Designing a nanobody against a Burkholderiaceae ATPase involved in DNA repair

An arginine in a loop between helices stood out at this site, held by the starting nanobody through both packing and hydrogen bonds to its backbone. The target was a Burkholderiaceae ATPase involved in DNA repair, possibly a single domain of it. All structures and binding effects here were computed, and none was tested experimentally.

Target sequence: MKRGHDNAGGAEPRQRRPAQLAERELQYLELILSNFDERDAENSRLPTSYWDMRVAQLDAEYELIPAQCQRVALLQRKLALLEAALEQAASFAMVSDTLHEDDIKHAAA

Starting nanobody: QVQLQESGGGLVQPGGSLRLSCAASGFIDDDSIMSWVRQAPGEGREWVSYITVRDGFTYYADSVKGRFTIARDNVKNTLYLLMDSLKSDDTAVYYCARGPVANAFSGSDDAVDVWGQGTQVTVSS

Folding the sequences together gives this model.
């Protein structure tokens, strides 16, 4: 009769904390990120990748319940959309610089 | 209630080095940014460097990058700014500051909820 063996194959023990303890941090991140937009990201002292890491660490640190996982996924989607918008703005600026450089080359002829 | 007290400022020749310290009395929340901000007479404030308490994310202004190093001793609850290759342009009052990461997108004084009293750094030949 074989019972009670746990994760014998794991190299390191998972020390995820109880889901209840995650709720304060999750609510805090939701408060910060709920109205976070492109202008906020450009003025911020912290890049969007910092917030990606903070949100991703919730699943690594806590045993989230399904409702909390859904809230994490919503935050991750918001950050992904924001990052895509910022990348689009950067591409526009790069095109503008390229056209300006071409004008300089033609003038120097 | 947190209080910040800077020390380590002084008079130094160009090319010299200083280490600024900022001792915090009271609890520093993991969701804090700690910063060094400087102001020369008649000038605006310049955010020199900052570090996030939880993760150790660091920033340096271009004017000090490669010359200054920010560090935090979690046990002593003390923030440091190691300043090498000092120039006359580095002459200013240096303030230690703390604010929540939630205010990071403000980009101004509104991002700070606690200021130290400042320490004078003078770089003069």
């Amino acid at each position: 009769m074989k019972r009670g063996h746990d994760n014998a194959g794991g190299a390191e023990p998972r020390q995820r904390r109880p889901a209840q303890l995650a709720e304060r941090e999750l609510q805090y991140l939701e408060l910060i990120l709920s109205n976070f937009d492109e202008r906020d990201a450009e003025n911020s002292r912290l890049p969007t990748s910092y917030w990606d890491m903070r949100v991703a660490q919730l699943d690594a640190e806590y045993e989230l319940i399904p409702a909390q996982c859904q809230r994490v996924a919503l935050l991750q989607r918001k950050l992904a959309l924001l990052e895509a918008a910022l990348e689009q703005a950067a591409s526009f600026a790069m095109v503008s610089d390229t056209l300006h450089e071409d004008d300089i080359k033609h003038a120097a002829a | 209630q947190v209080q910040l007290q800077e020390s380590g400022g002084g008079l130094v020749q160009p090319g010299g080095s200083l280490r600024l310290s900022c001792a915090a009395s009271g609890f520093i929340d993991d969701d804090s940014i700690m910063s060094w901000v400087r102001q020369a007479p008649g000038e605006g404030r310049e955010w020199v460097s900052y570090i996030t308490v939880r993760d150790g994310f660091t920033y340096y202004a271009d004017s000090v990058k490669g010359r200054f190093t920010i560090a935090r001793d979690n046990v002593k609850n003390t923030l440091y700014l190691l300043m090498d290759s000092l120039k006359s342009d580095d002459t200013a009052v240096y303030y230690c500051a703390r604010g929540p990461v939630a205010n990071a997108f403000s980009g101004s004084d509104d991002a700070v909820d606690v200021w130290g009293q400042g320490t004078q750094v003078t770089v003069s030949s």

Numbering runs sequentially along each chain, without an antibody scheme. That arginine, target R45, met binder W47, Y50 and A104, while binder I33, F57 and V101 gathered around target L46. Each mutant was compared with the parent sequence, the best design up to that point.

The first mutant combined binder replacements R54Y, D55G and F105Y, and ranked worse. No reliable pose emerged, but glycine could not have kept the side-chain hydrogen bond from D55 to target Y50, one possible cost.

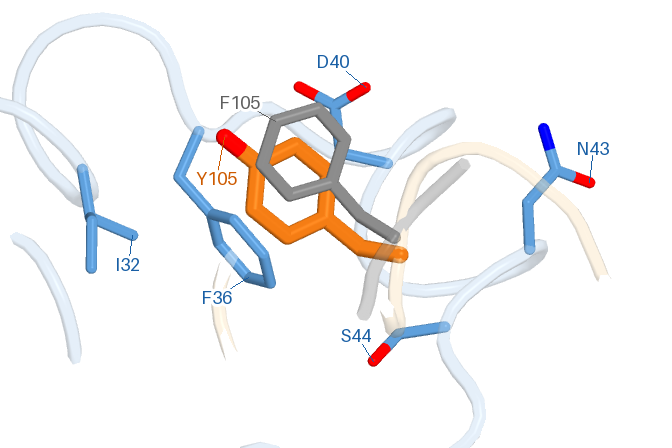
F105Y beside target F36, D40 and S44, with the old side chain gray, the new one orange and the target's residues blue. Throughout, dashed lines are the polar contacts of just the one model drawn; a bond that most other predictions lack is treated as absent in the text.

With F105L and G107P in CDR3, predicted affinity fell. F105 had rested against target F36, D40 and S44. The new pose was uncertain, though leucine may have covered that patch less well, or proline may have strained the loop.

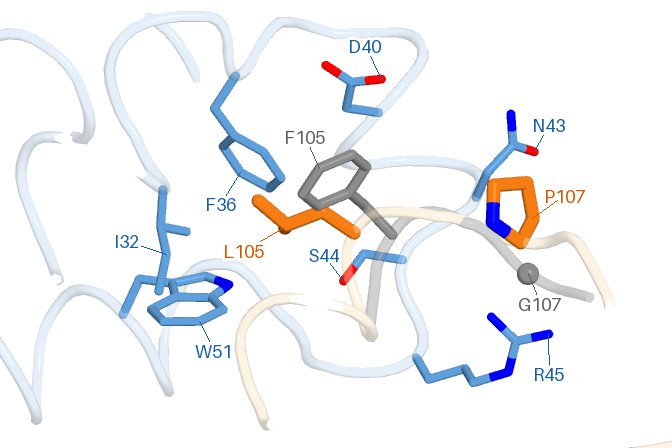
F105L and G107P with target F36, D40, N43 and S44.

I33V with A104V also ranked worse. Both original residues touched target L46, and A104 shared a main-chain hydrogen bond with target R45. This mutant could not be placed confidently; a branched valine might have crowded that close approach.

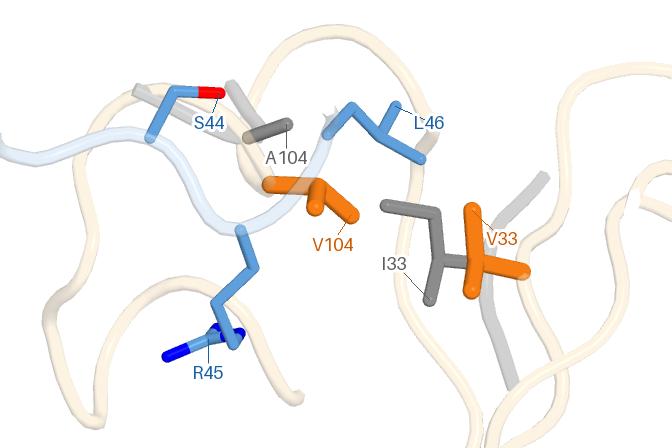
A104V and I33V with target S44, R45 and L46.

F57I and S108Q lowered predicted affinity. F57, in CDR2, had lain over target L46 and P47, whereas S108 only grazed target R45. Aromatic rings stack well on proline, so losing the ring was a plausible cause, though no dependable pose confirmed it.

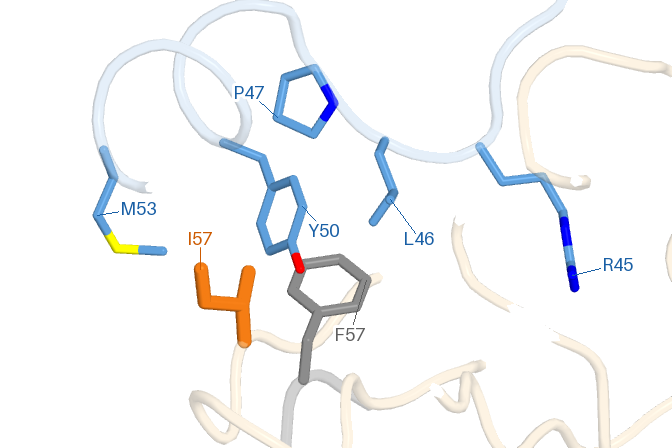
F57I with target L46, P47 and Y50.

Pairing R54L with F57I ranked far worse. Binder R54 had packed against the target's own R54 despite their like charges. Removing that repulsion did not rescue F57I, and the pose was too uncertain to show why.

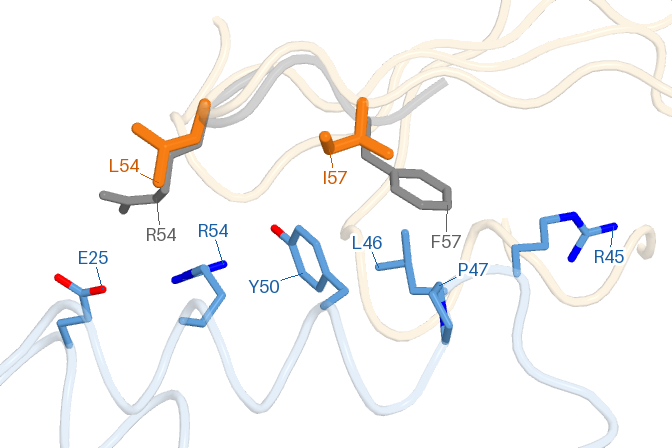
F57I and R54L laid onto the parent pose, with target E25, L46, P47 and R54.

D31N and G107Q raised predicted affinity. In CDR1, N31 stayed against target Y28 and exchanged a salt bridge to target R54 for a hydrogen bond. Where glycine had merely brushed target N43, Q107 hydrogen-bonded to that residue's backbone and used its own backbone to bond with target R45. Binder R54 also gained a salt bridge to target E61, and binder D55 a hydrogen bond to target Q57. The added hold on the loop probably helped, although neither replacement was tested alone. Both entered the parent sequence.

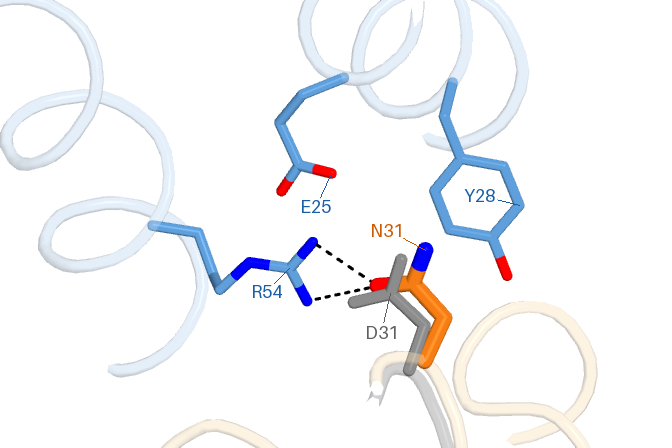
D31N with target E25, Y28 and R54.

N31H with I33W ranked far worse. No trustworthy pose was found, but tryptophan may have been too large where isoleucine met target L46, and histidine may have missed the bond to target R54.

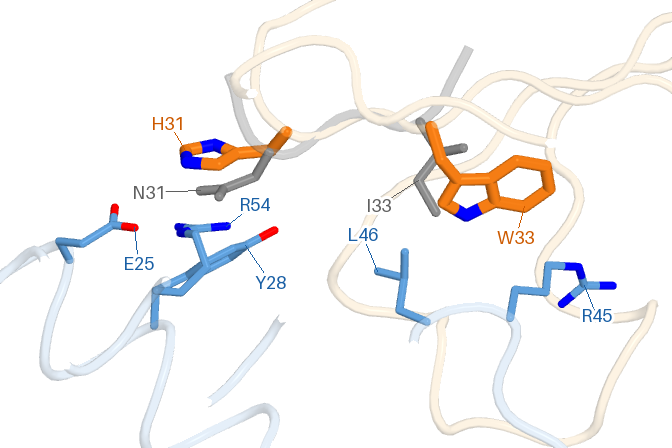
N31H and I33W with target Y28, L46 and R54.

Predicted affinity fell with N31D, F57Y and F105R. In the parent sequence, F57 touched target L46, P47 and Y50, and F105 touched target I32, F36, D40 and S44. Added polarity could have disturbed either patch, but the mutant's placement was unresolved.

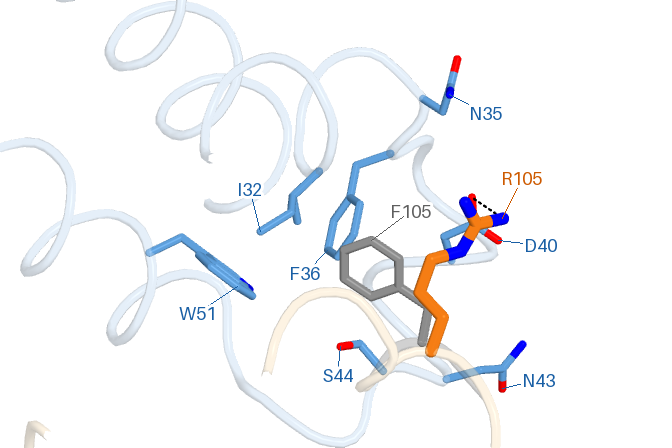
F105R with target I32, F36, D40 and S44.

F57H and P100A made predicted affinity fall steeply. P100 had scarcely reached target Y28 but may have shaped CDR3, and histidine offered less hydrophobic surface than F57. Without a convincing pose, both explanations remained conjecture.

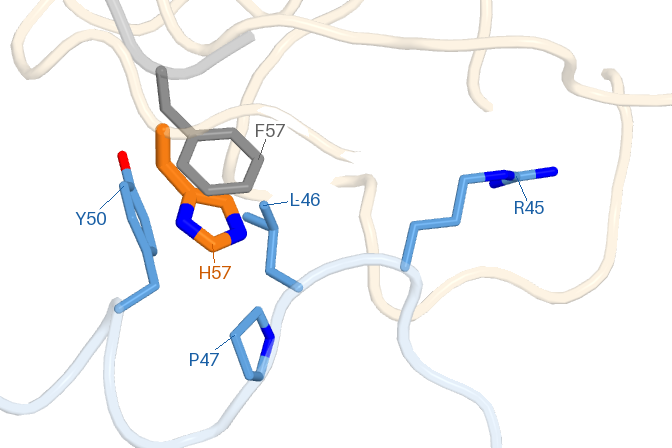
F57H with target L46, P47 and Y50.

The mutant carrying F57M and A102F ranked worse. M57 kept target Y50 and reached M53, but left L46 and P47. F102 added target W51 to the existing I32 contact, while binder A104 lost its bond to target R45 and its packing on L46. The gains seemed to come at the expense of the target loop.

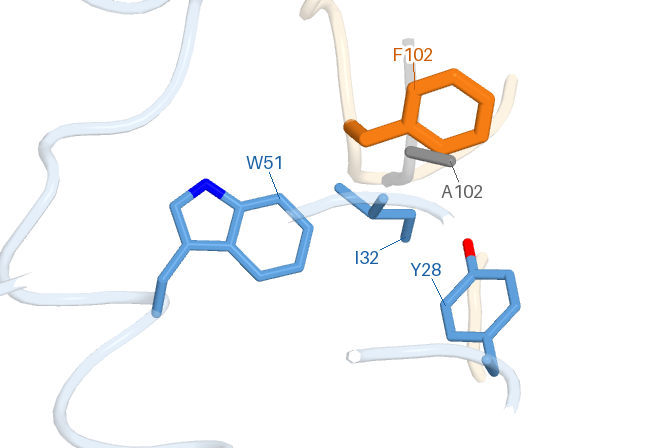
A102F with target Y28, I32 and W51, the old binder laid onto the new pose.

N31D, G99L and F105R together ranked far better. R105 gave up the phenylalanine's contacts with target I32 and S44 but still lay along F36 and D40, adding a salt bridge to D40 and a hydrogen bond to the N35 backbone. Arginine suits such a patch, with a stem that packs and a tip that pairs with acid. D31 regained its salt bridge to target R54, and L99 lightly touched target R45, where glycine had made no steady contact. The bonds to target E61 and Q57 disappeared.

Because N31D and F105R had ranked worse alongside F57Y, either that tyrosine was harmful or L99 contributed more than its contact suggested, or both. All three replacements were carried into the parent sequence.

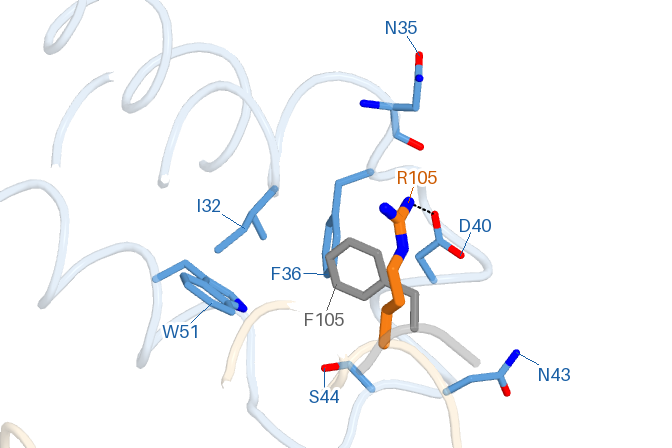
F105R with target N35, F36 and D40.

R54H, R105D and Q107L sent predicted affinity sharply down. The pose was indeterminate, but aspartate would be expected to repel target D40, and leucine's side chain could not bond to target N43. Binder R54 had also been forming a salt bridge with target E25, which histidine would probably weaken.

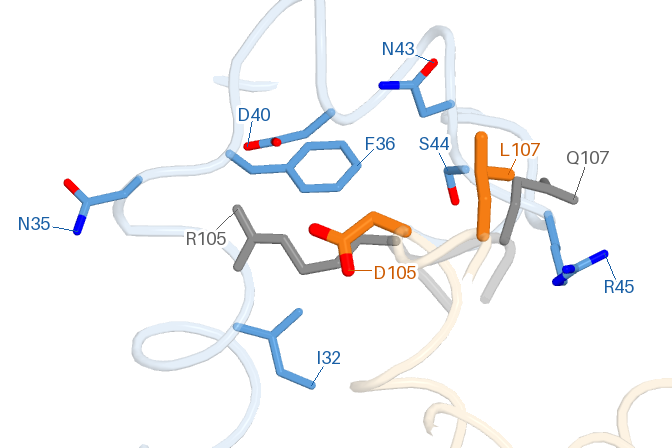
R105D and Q107L with target N35, D40, N43 and R45.

R105A with S106P ranked far worse. Alanine kept none of the arginine's contacts. S106 had skimmed target R45, whereas P106 met target L31, and binder A104 and Q107 lost their bonds to target S44 and N43, suggesting that CDR3 had shifted.

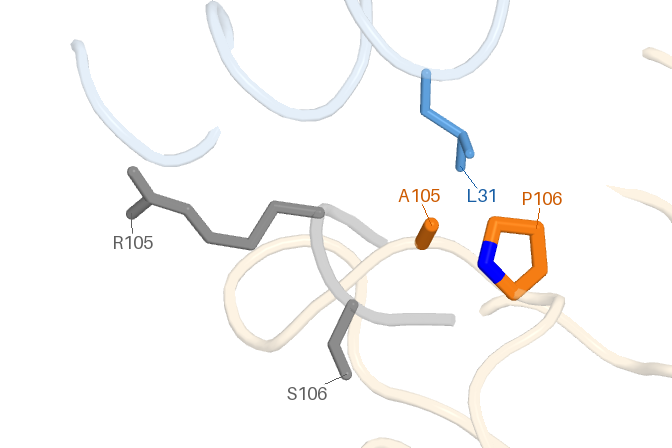
R105A and S106P with target L31, the old binder laid onto the new pose.

A large fall in predicted affinity followed R105F and Q107A. The phenylalanine packed against target I32, F36, S44 and W51, and A107 kept the backbone bond to target R45. The bonds to target N35, D40, N43 and S44 were gone, however, and hydrophobic packing apparently could not replace them.

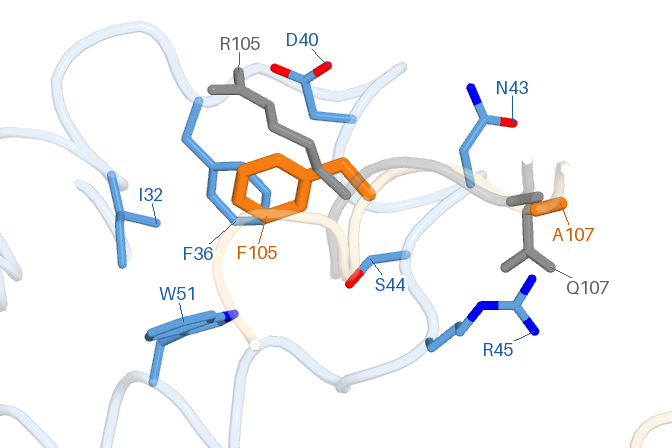
R105F and Q107A with target F36, D40, N43 and R45.

G56E and P100L ranked far worse. Neither new side chain touched the target steadily, and binder T52 lost target L46. The contacts explained little, though replacing glycine and proline may have altered the shapes of the loops.

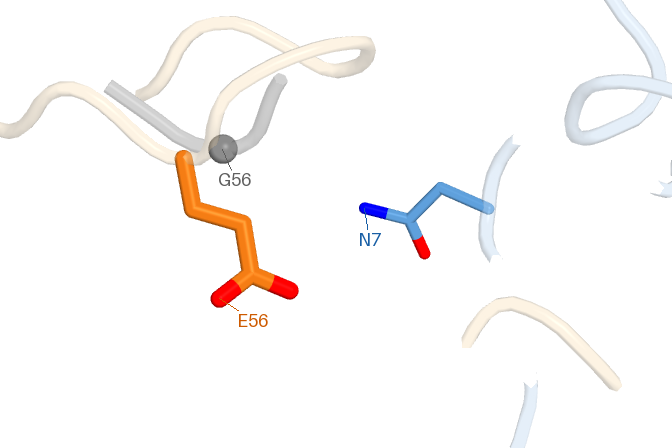
G56E with target N7.

With D55Y and A102V, predicted affinity fell. V102 touched target Y28 and I32 just as alanine had. Y55 reached target R54 and traded the hydrogen bond to target Y50 for one to Q57. Binder T52 and F57 both came off target L46, and binder D31 off target Y28, so the extra bulk may have displaced the nanobody.

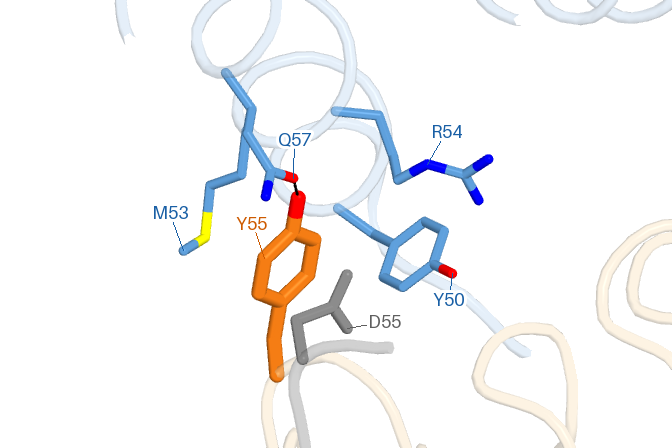
D55Y with target Y50, M53, R54 and Q57.

G56Y plus V101Y ranked far worse. Y101 retained the valine's contacts with target Y28, L46 and W51 and hydrogen-bonded to target Y50, but packing was lost between binder A102 and target I32, and between binder Q107 and target R45. Y56 found no steady partner. Either crowding at 101 or losing the glycine could have been responsible.

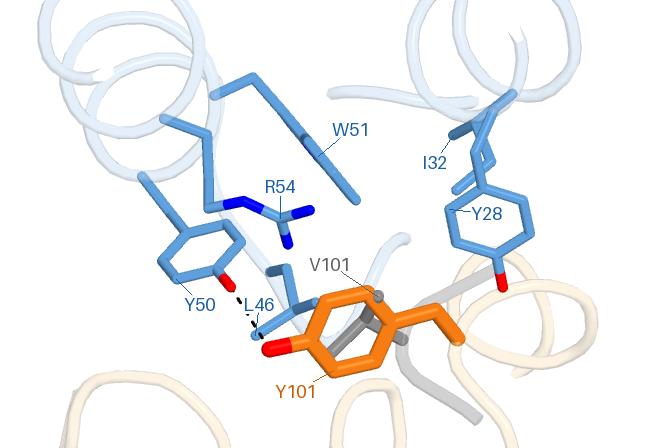
V101Y with target Y28, L46, Y50 and W51.

R105A and S108F lowered predicted affinity greatly. S108 had no lasting contact, and the mutant had no reliable pose. Losing the salt bridge to target D40 was a likely contributor, consistent with the other replacements of R105.

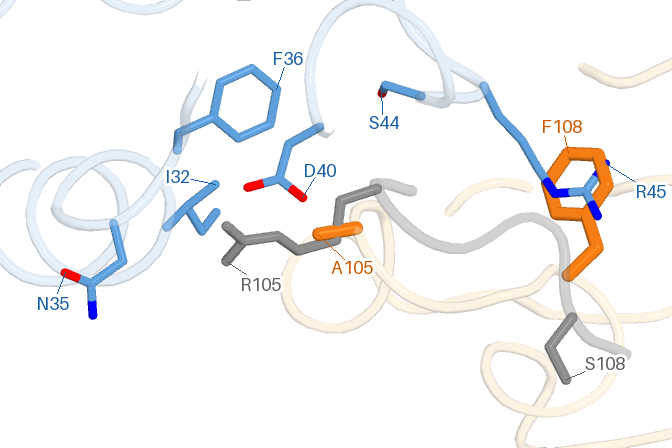
R105A and S108F laid onto the parent pose, with target N35, F36, D40 and R45.

The best design overall came from the N31D, G99L and F105R mutant. With position 31 back at aspartate, it differed from the start by G99L, F105R and G107Q. It ranked far better than the starting nanobody, and its interface was predicted with moderate confidence.

Final sequence: QVQLQESGGGLVQPGGSLRLSCAASGFIDDDSIMSWVRQAPGEGREWVSYITVRDGFTYYADSVKGRFTIARDNVKNTLYLLMDSLKSDDTAVYYCARLPVANARSQSDDAVDVWGQGTQVTVSS

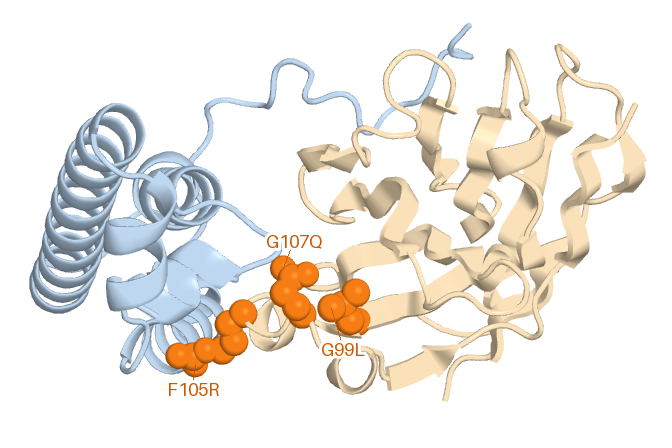
The final complex, target pale blue and binder pale orange, with side chains that differ from the start as orange spheres.

The predictions favored a binder that held the target's loop with hydrogen bonds and surrounded its L46 with hydrophobic side chains. In CDR3, that meant arginine at 105 facing target D40 and N35, glutamine at 107 for target N43 and R45, and a small A104 against the R45 backbone, accompanied by L99, whose role was unclear. Binder I33, F57 and V101 covered target L46, while framework W47 and Y50 cradled target R45. On the helices, binder D31 paired with target R54, and binder D55 bonded to target Y50.

The predictions disfavored mutants that replaced binder F57 or R105, added bulk at 33, 55, 101, 102 or 104, or removed G56 or P100. Because replacements always came in groups, these preferences were inferences. New contacts elsewhere repeatedly failed to improve the ranking when the hold on the target loop loosened.